Nanobody edits against a type IV pilus assembly PilZ domain protein

The target is the type IV pilus assembly PilZ domain protein from Candidatus Omnitrophota.

Target sequence: MPRIKTHVPIRYKKLHGGESSEGCGSLSKNISTGGIHFRTNEFISMASRLILEIDLPMLNKPIRAISKVAWIRKAGSSDDYEVGNQFLEISKKDKALLSEYVDSVSLYNNEGTTPTEKK

Starting binder, a nanobody, numbered straight along the chain: QVQLVESGGGLVQAGDSLRLACAASGITSRIKTMGWFRQAPGKEREYIARILVRVGTAYYADSVKGRYTISRDNAKNTAYLQMNSLKPEDTANYYCAAAEGLVWDGSEGEFDYWGQGTQVTVSS

Backbone model:
């Protein structure tokens, strides 16, 4: 699936026993139906699992997923990090909403590139 | 369609332990979160605990943290609530709940299915 550049609000929490009701807020850098890239001000170890809230435009509630950190790198000269996440779990309903969003943005943002050039 | 049936309630004395079970039936493959709530007479229903069934991560309300443990048996589609060091203020009707979504913070509106409840009474 195509990965689109988009800056949607997200919140995340690390999955570990007995933890925390509050999440950390951030903005995505890009998203696909299989994963999300966002920036954060904390280190998150490789393979960490997160629960994510992703606030897609035009929806009245966020979608949610469990992800695994696939990569992390320090962002430039700041104390910020960029984190690539692979979705491990997402409901059928939320995945359908995400797919619809990704398709709609791909249609408007691409220079007529339809990966769909064959279909 | 999911049905939830709680069991294991009863009368116990302060300091005792009790284990509640919630058996899920129907189209259970869509359930991503199971949880427990309780309601004392004249009070609003209170969130207690939830478990994300696939990954097994559990969360607890502050009022029961350290005394209660939620767990599940995937083969039986059953969630359990182990309650230790029971106090008279734990007296309530205990409800099992389930959600097709991943529940973020235990809000009652996040849950799609509810059981009928099982009464727990803790005497002094």
């Amino acid at each position: 699936m195509p990965r689109i550049k988009t800056h949607v609000p997200i919140r995340y929490k690390k999955l570990h026993g007995g933890e925390s009701s509050e999440g950390c807020g951030s903005l995505s850098k890009n998203i696909s139906t299989g994963g999300i890239h966002f920036r954060t001000n904390e280190f998150i170890s490789m393979a960490s699992r997160l629960i994510l809230e992703i606030d897609l435009p035009m929806l009245n509630k966020p979608i949610r997923a469990i992800s695994k950190v696939a990569w992390i790198r320090k962002a430039g000269s700041s104390d910020d990090y960029e984190v690539g996440n692979q979705f491990l779990e997402i409901s059928k309903k939320d995945k359908a909403l995400l797919s619809e969003y990704v398709d709609s943005v791909s249609l408007y943002n691409n220079e007529g590139t339809t990966p769909t050039e064959k279909k | 369609q999911v049905q939830l049936v709680e069991s294991g309630g009863g009368l116990v004395q302060a300091g005792d332990s009790l284990r509640l079970a919630c058996a899920a039936s129907g189209i259970t493959s869509r359930i991503k979160t199971m949880g427990w709530f309780r309601q004392a007479p004249g009070k609003e229903r209170e969130y207690i605990a939830r478990i994300l069934v696939r990954v097994g991560t559990a969360y607890y309300a502050d009022s029961v943290k350290g005394r209660y443990t939620i767990s599940r048996d995937n083969a039986k589609n059953t969630a359990y609530l182990q309650m230790n060091s029971l106090k008279p203020e734990d007296t309530a009707n205990y409800y099992c709940a389930a959600a097709e979504g991943l529940v973020w913070d235990g809000s009652e509106g996040e849950f799609d299915y509810w059981g009928q409840g099982t009464q727990v009474t803790v005497s002094s």

Structures and binding changes alike are computed, by a model that scores predicted interfaces; nothing here has been measured.

The first round tries Y59K in CDR2 of the starting design. Predicted affinity falls sharply, and the edit is dropped. In the starting design, binder Tyr59 lies against target Glu19. With lysine there, the model finds no binding arrangement it trusts, so no new contacts can be read. A lysine might be expected to attract Glu19, but that possible gain doesn't rescue the prediction. The likely loss is the broad aromatic side chain.

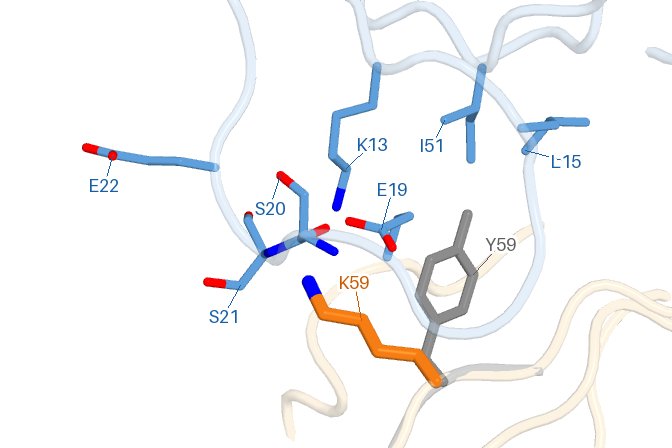
Y59K laid onto the earlier design's pose, with the old side chain in gray, the new one in orange and target residues including Lys13, Leu15 and Glu19 in blue. Dashes in these pictures mark polar contacts in a single prediction; the text counts only contacts that most of the models share.

The next round goes back to the starting design and pairs Y59M in CDR2 with L102G in CDR3. The pair is predicted to be strongly deleterious, and the best design so far stays as it was. Tyr59 covers target Glu19, while Leu102 lies over target Arg64, Ala65 and Ile66 and its backbone hydrogen-bonds to Arg64. Neither new residue gets a reliable placement. Methionine has no ring and glycine has no side chain to cover the target, so either change could plausibly hurt; the pair can't say which matters more.

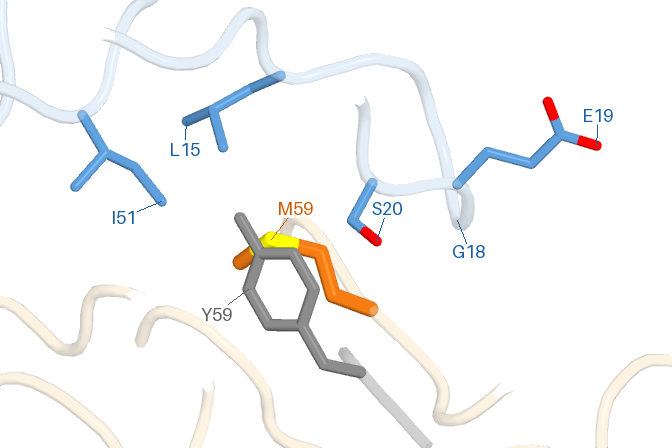
Close-up of Y59M, with target residues Leu15, Glu19, Ser20 and Ile51.

Next come V55P in CDR2 and E100S in CDR3, made together. The double edit underperforms in silico by a wide margin and isn't kept. Binder Val55 sits against target Ile66, a contact between two nonpolar side chains, and Glu100 makes only slight contact with target Ser91. The variant has no dependable predicted pose. Proline is also nonpolar but much more rigid, which may not suit this spot, though the result belongs to both edits.

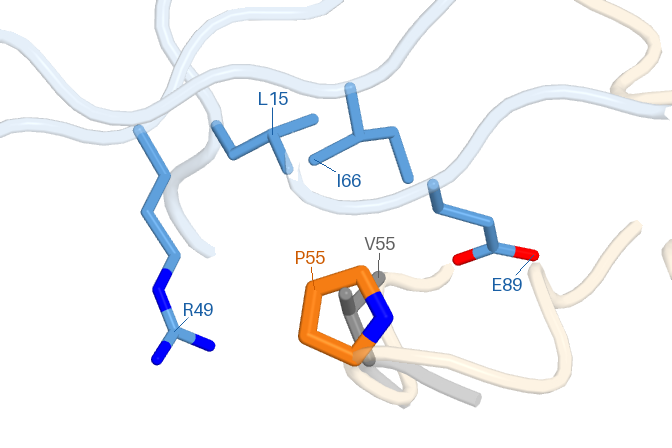
V55P laid onto the earlier design's pose, near target residues Leu15, Arg49, Ile66 and Glu89.

W104K in CDR3 is tested alone, and computed binding goes down steeply. The best design so far is unchanged. Trp104 has the widest reach of any binder residue here: it covers target Arg11, Tyr12, Lys13, Ile51, Leu52, Glu53 and Arg64, and its backbone hydrogen-bonds to Lys13. The lysine variant leaves the model without a credible interface. A likely reason is charge, since lysine brings a positive group to a patch that already holds Arg11, Lys13 and Arg64, and gives up the large aromatic surface as well.

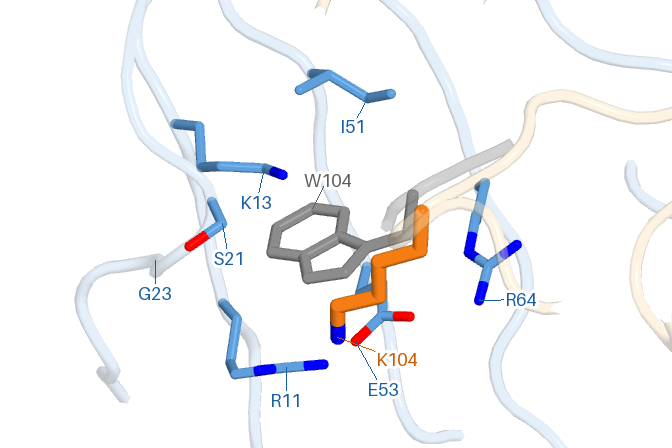
W104K laid onto the earlier design's pose, with target residues Arg11, Lys13, Ile51, Glu53 and Arg64.

L52H in CDR2 is another single edit. It is predicted to weaken binding greatly, and the leucine stays. Leu52 makes only light contact with target Leu15, Ile51 and Ile66, yet the histidine variant has no pose the model stands behind. All three target neighbors are nonpolar, so the more polar histidine is probably a poor match for them.

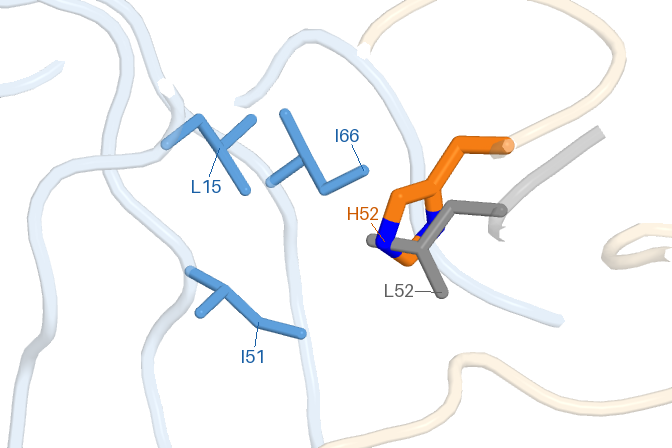
Close-up of L52H beside target residues Leu15, Ile51 and Ile66.

K32R in CDR1 swaps one positive side chain for another. It is predicted to be neutral, and the best design so far stays in place. Lys32 rests on target Glu89 and Ser91 and forms a salt bridge with Glu89. Arginine keeps the salt bridge but loses the closer packing on both residues. Keeping the charge probably explains why so little changes.

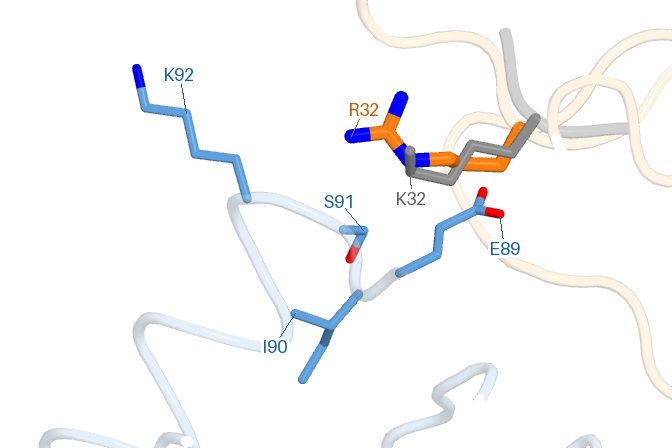
Close-up of K32R, with target residues Glu89, Ile90, Ser91 and Lys92.

This round combines L52S in CDR2 with V103L in CDR3. Predicted affinity drops a long way, and neither edit is carried forward. Leu52 lightly touches target Leu15, Ile51 and Ile66; Val103 has similarly light contact with target Ile51 and Arg64. The model can't settle on an interface for the variant. Serine is small and polar where leucine met nonpolar neighbors, which may be the larger problem, but V103L isn't tested apart from it.

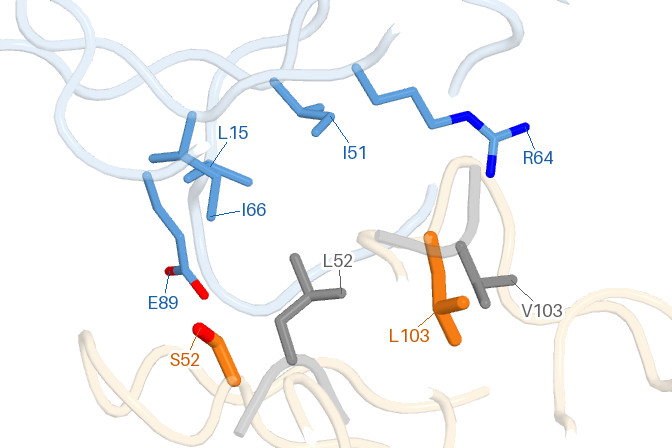
Close-up of L52S and V103L, with target residues Leu15, Ile51, Arg64, Ile66 and Glu89.

V55I in CDR2 and L102W in CDR3 both add bulk. Together they are predicted to be highly deleterious, so the smaller residues remain. Val55 meets target Ile66, and Leu102 covers Arg64, Ala65 and Ile66 while its backbone hydrogen-bonds to Arg64. No trustworthy pose comes back for the pair. Both new side chains are nonpolar, so polarity is an unlikely cause; the extra size, above all that of tryptophan, may not fit.

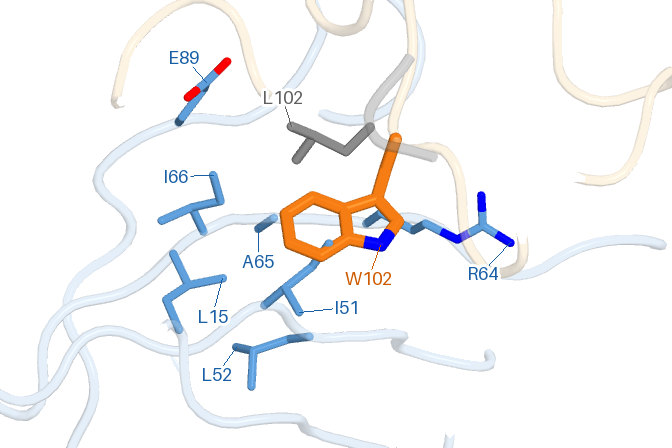
L102W laid onto the earlier design's pose, with target residues Ile51, Arg64, Ala65 and Ile66.

L102D and W104I change two CDR3 positions at once. The variant falls far behind the best design so far in silico and is set aside. Leu102 and Trp104 together cover much of the target surface, from Arg11 to Lys13, Ile51 to Glu53 and Arg64 to Ile66, and the backbone of each makes a hydrogen bond. The predicted interface is no longer reliable. Aspartate could be drawn to Arg64, but it is poorly matched to Ala65 and Ile66, and isoleucine is much smaller than tryptophan. The two effects can't be separated.

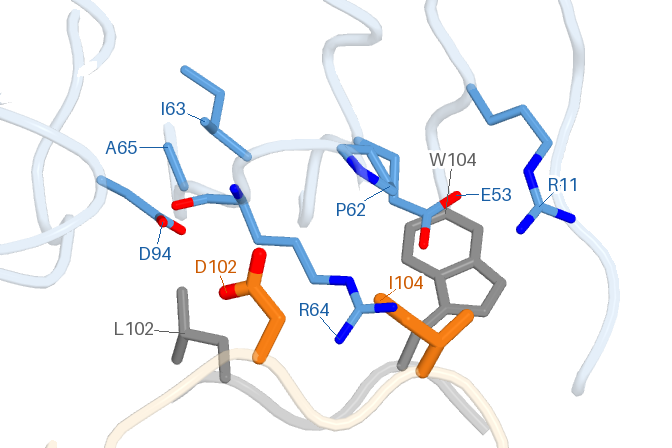
W104I and L102D laid onto the earlier design's pose, with target residues Arg11, Glu53, Arg64 and Ala65.

L102K tests position 102 by itself. Computed binding again goes down by a large amount, and Leu102 is retained. The leucine lies on target Arg64, Ala65 and Ile66, and the lysine variant gives no interface that can be read with confidence. Lysine's positive charge beside Arg64 is the probable fault, along with the loss of a fully nonpolar side chain next to Ala65 and Ile66.

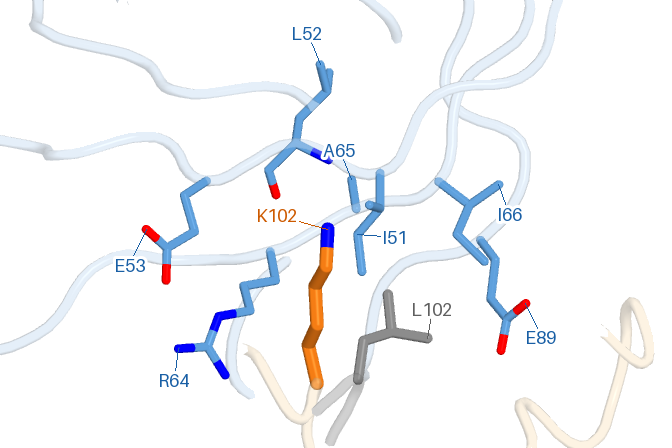
L102K laid onto the earlier design's pose, with target residues Glu53, Arg64, Ala65 and Ile66.

K32Y in CDR1 is paired with W104L in CDR3. The pair is predicted to weaken binding, plainly but less drastically than a lost pose would suggest, and it is not adopted. Here the new contacts can be seen. Tyr32 still rests on target Glu89 and Ser91, and its side chain hydrogen-bonds to the backbone of Lys92, but the salt bridge to Glu89 is gone. Leu104 keeps the backbone hydrogen bond to Lys13 and covers Lys13, Ile51, Glu53 and Arg64, while contact with Arg11, Tyr12 and Leu52 disappears. The smaller reach of leucine is a reasonable explanation, though K32Y may contribute.

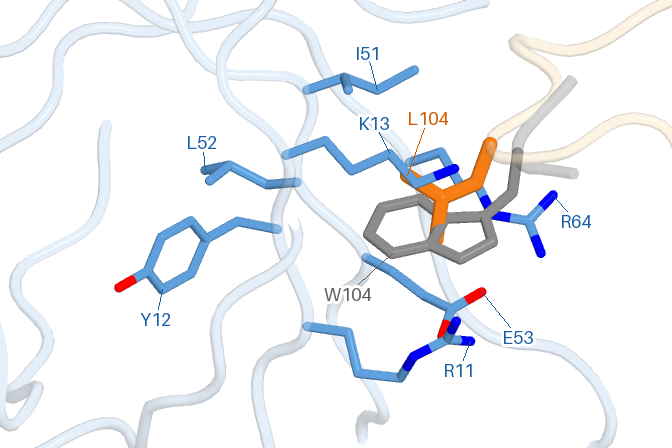
Close-up of W104L, with target residues Arg11, Tyr12, Lys13, Ile51, Leu52, Glu53 and Arg64.

K32L in CDR1 and Y59F in CDR2 are made together. The pair is predicted to strengthen binding, and both edits go into the best design so far. Leu32 still lies on target Glu89 and Ser91 but gives up the salt bridge; binder Arg54 now forms one with Glu89 instead. Phe59 moves from Glu19 to neighboring Ser20, and Val55 loses its contact with Ile66. The new salt bridge may offset the lost one, and phenylalanine keeps the aromatic ring at position 59. Credit belongs to the pair.

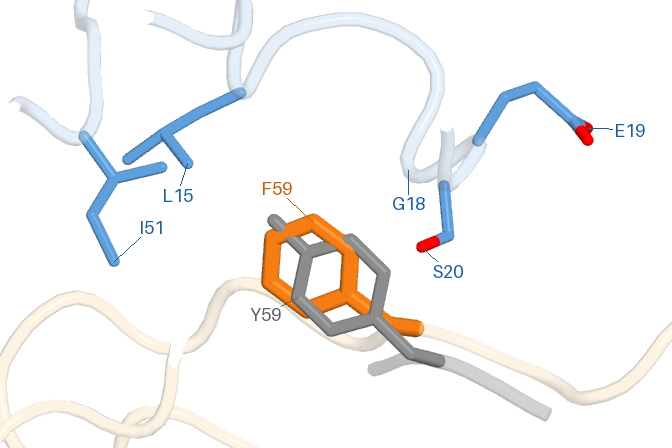
Close-up of Y59F, with target residues Leu15, Glu19, Ser20 and Ile51.

From this updated design, E100H and W104N are tried in CDR3. Predicted affinity falls heavily, and the design keeps Glu100 and Trp104. Glu100 has only faint contact with target Ser91, whereas Trp104 still spans Arg11 to Lys13, Ile51 to Glu53 and Arg64. The variant lacks a dependable pose. Asparagine is small and polar and can't cover the area tryptophan does, which is the likelier cause, although E100H isn't ruled out.

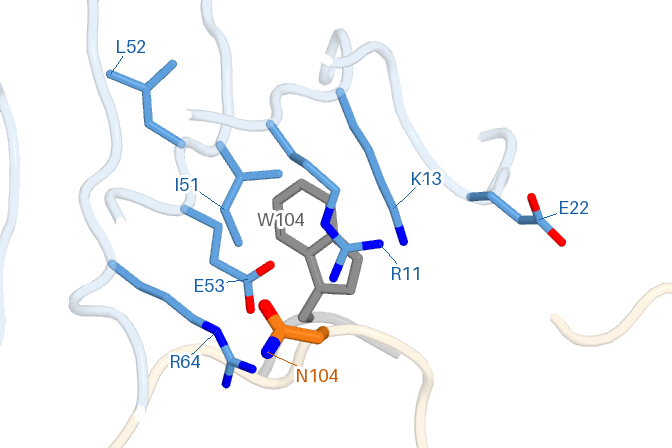
W104N laid onto the earlier design's pose, with target residues Arg11, Lys13, Ile51, Glu53 and Arg64.

R50H in CDR2 is joined by E100S in CDR3. The variant outperforms the best design so far in silico and replaces it. Arg50 had sat near target Lys13, two positive charges close together. His50 makes no lasting contact with the target, so the probable benefit is relief from that repulsion. Ser100 keeps the same faint touch on Ser91, and Val55 regains its contact with Ile66. The share owed to E100S is unknown.

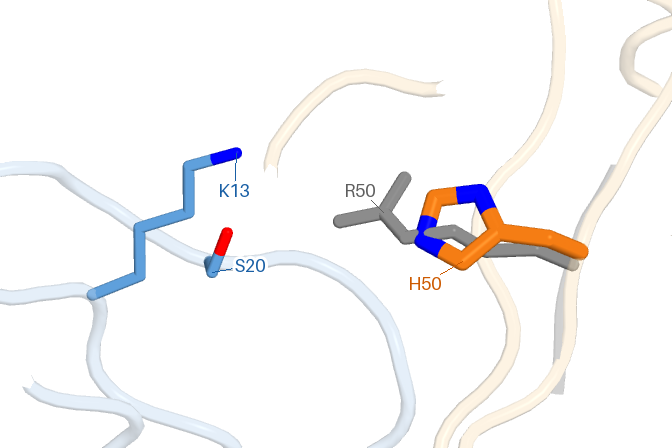
Close-up of R50H, with target residues Lys13 and Ser20.

V55E in CDR2 is made alone on that design. It is predicted to be beneficial, and the glutamate is carried forward. Val55 touched only target Ile66. Glu55 keeps that contact, adds Leu15 and Arg49, and forms a salt bridge with Arg49. Pairing its negative charge with the positive arginine is the most likely source of the gain, and here a single edit accounts for it.

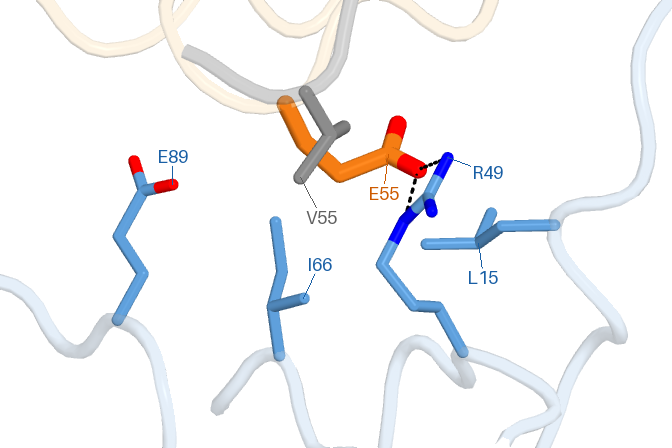
Close-up of V55E, with target residues Leu15, Arg49, Ile66 and Glu89.

L52A in CDR2 trims a side chain in the new best design. It is predicted to be deleterious, to a plain rather than a large degree, and Leu52 is kept. The leucine had been packed against target Leu15; the alanine only grazes Ile66. The backbone of Glu55 gains a hydrogen bond to target Glu89, but this doesn't make up the difference. Alanine is nonpolar too, so the shortfall is probably one of size.

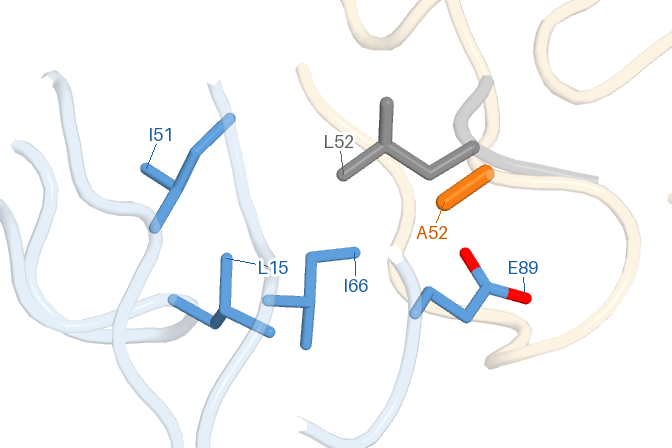
Close-up of L52A, with target residues Leu15, Ile51, Ile66 and Glu89.

E55R in CDR2 and L102Y in CDR3 are tested as a pair. Computed binding drops severely, and the best design so far is left as it was. Glu55 had its salt bridge with target Arg49, and Leu102 its contacts with Arg64, Ala65 and Ile66. The model offers no firm pose for the variant. Arginine at 55 would put a positive charge where the target already has one, a probable source of repulsion, while the larger, more polar tyrosine may also fit badly.

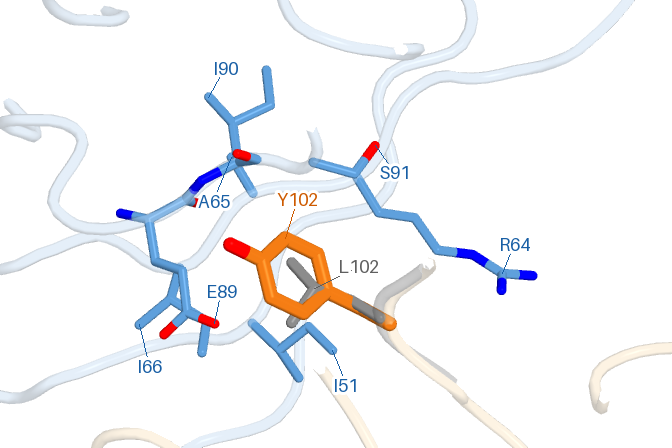
L102Y laid onto the earlier design's pose, with target residues Arg64, Ala65, Ile66 and Glu89.

The overall best design carries K32L, R50H, V55E, Y59F and E100S, and is predicted to bind far better than the start.

Final binder sequence: QVQLVESGGGLVQAGDSLRLACAASGITSRILTMGWFRQAPGKEREYIAHILVREGTAFYADSVKGRYTISRDNAKNTAYLQMNSLKPEDTANYYCAAASGLVWDGSEGEFDYWGQGTQVTVSS

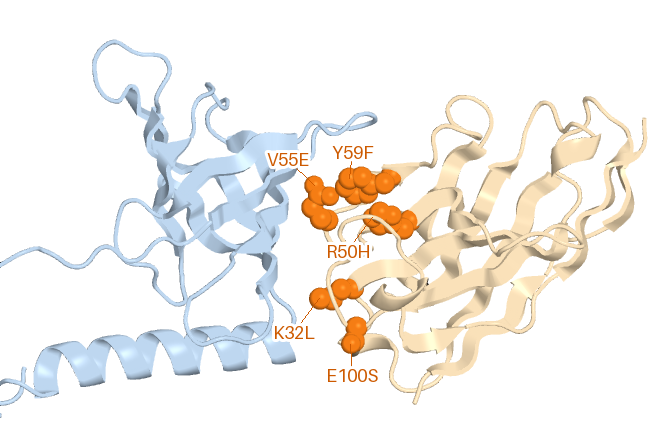
The whole final complex, target in pale blue and binder in pale orange, with the side chains that differ from the start shown as orange spheres.

What the predictions favor against this target is a nonpolar and aromatic core with well-placed charges around it. Position 104 carries the widest contact and calls for tryptophan: lysine alone fails badly, and leucine, isoleucine and asparagine all do worse in pairs. Position 102 calls for leucine, over Arg64, Ala65 and Ile66. Lysine alone is heavily penalized there, and glycine, aspartate, tryptophan and tyrosine each appear only in failing pairs. Position 52 also wants leucine's nonpolar bulk near Leu15; histidine and alanine each lose ground alone, and serine does in a pair.

At position 55, a negative side chain that can reach Arg49 is the clearest gain. At position 59, an aromatic ring looks best: phenylalanine appears in an improving pair, while lysine alone and methionine in a pair do badly. Position 32 is more tolerant, since arginine changes little and leucine joins an improving pair. Near Lys13, Arg49 and Arg64, extra positive charge on the binder is best avoided. The gain with R50H fits that advice, but it came with E100S, so its own share remains open. Binder Arg30 still sits close to target Lys92 in the final design, a like-charge contact that none of these edits tests.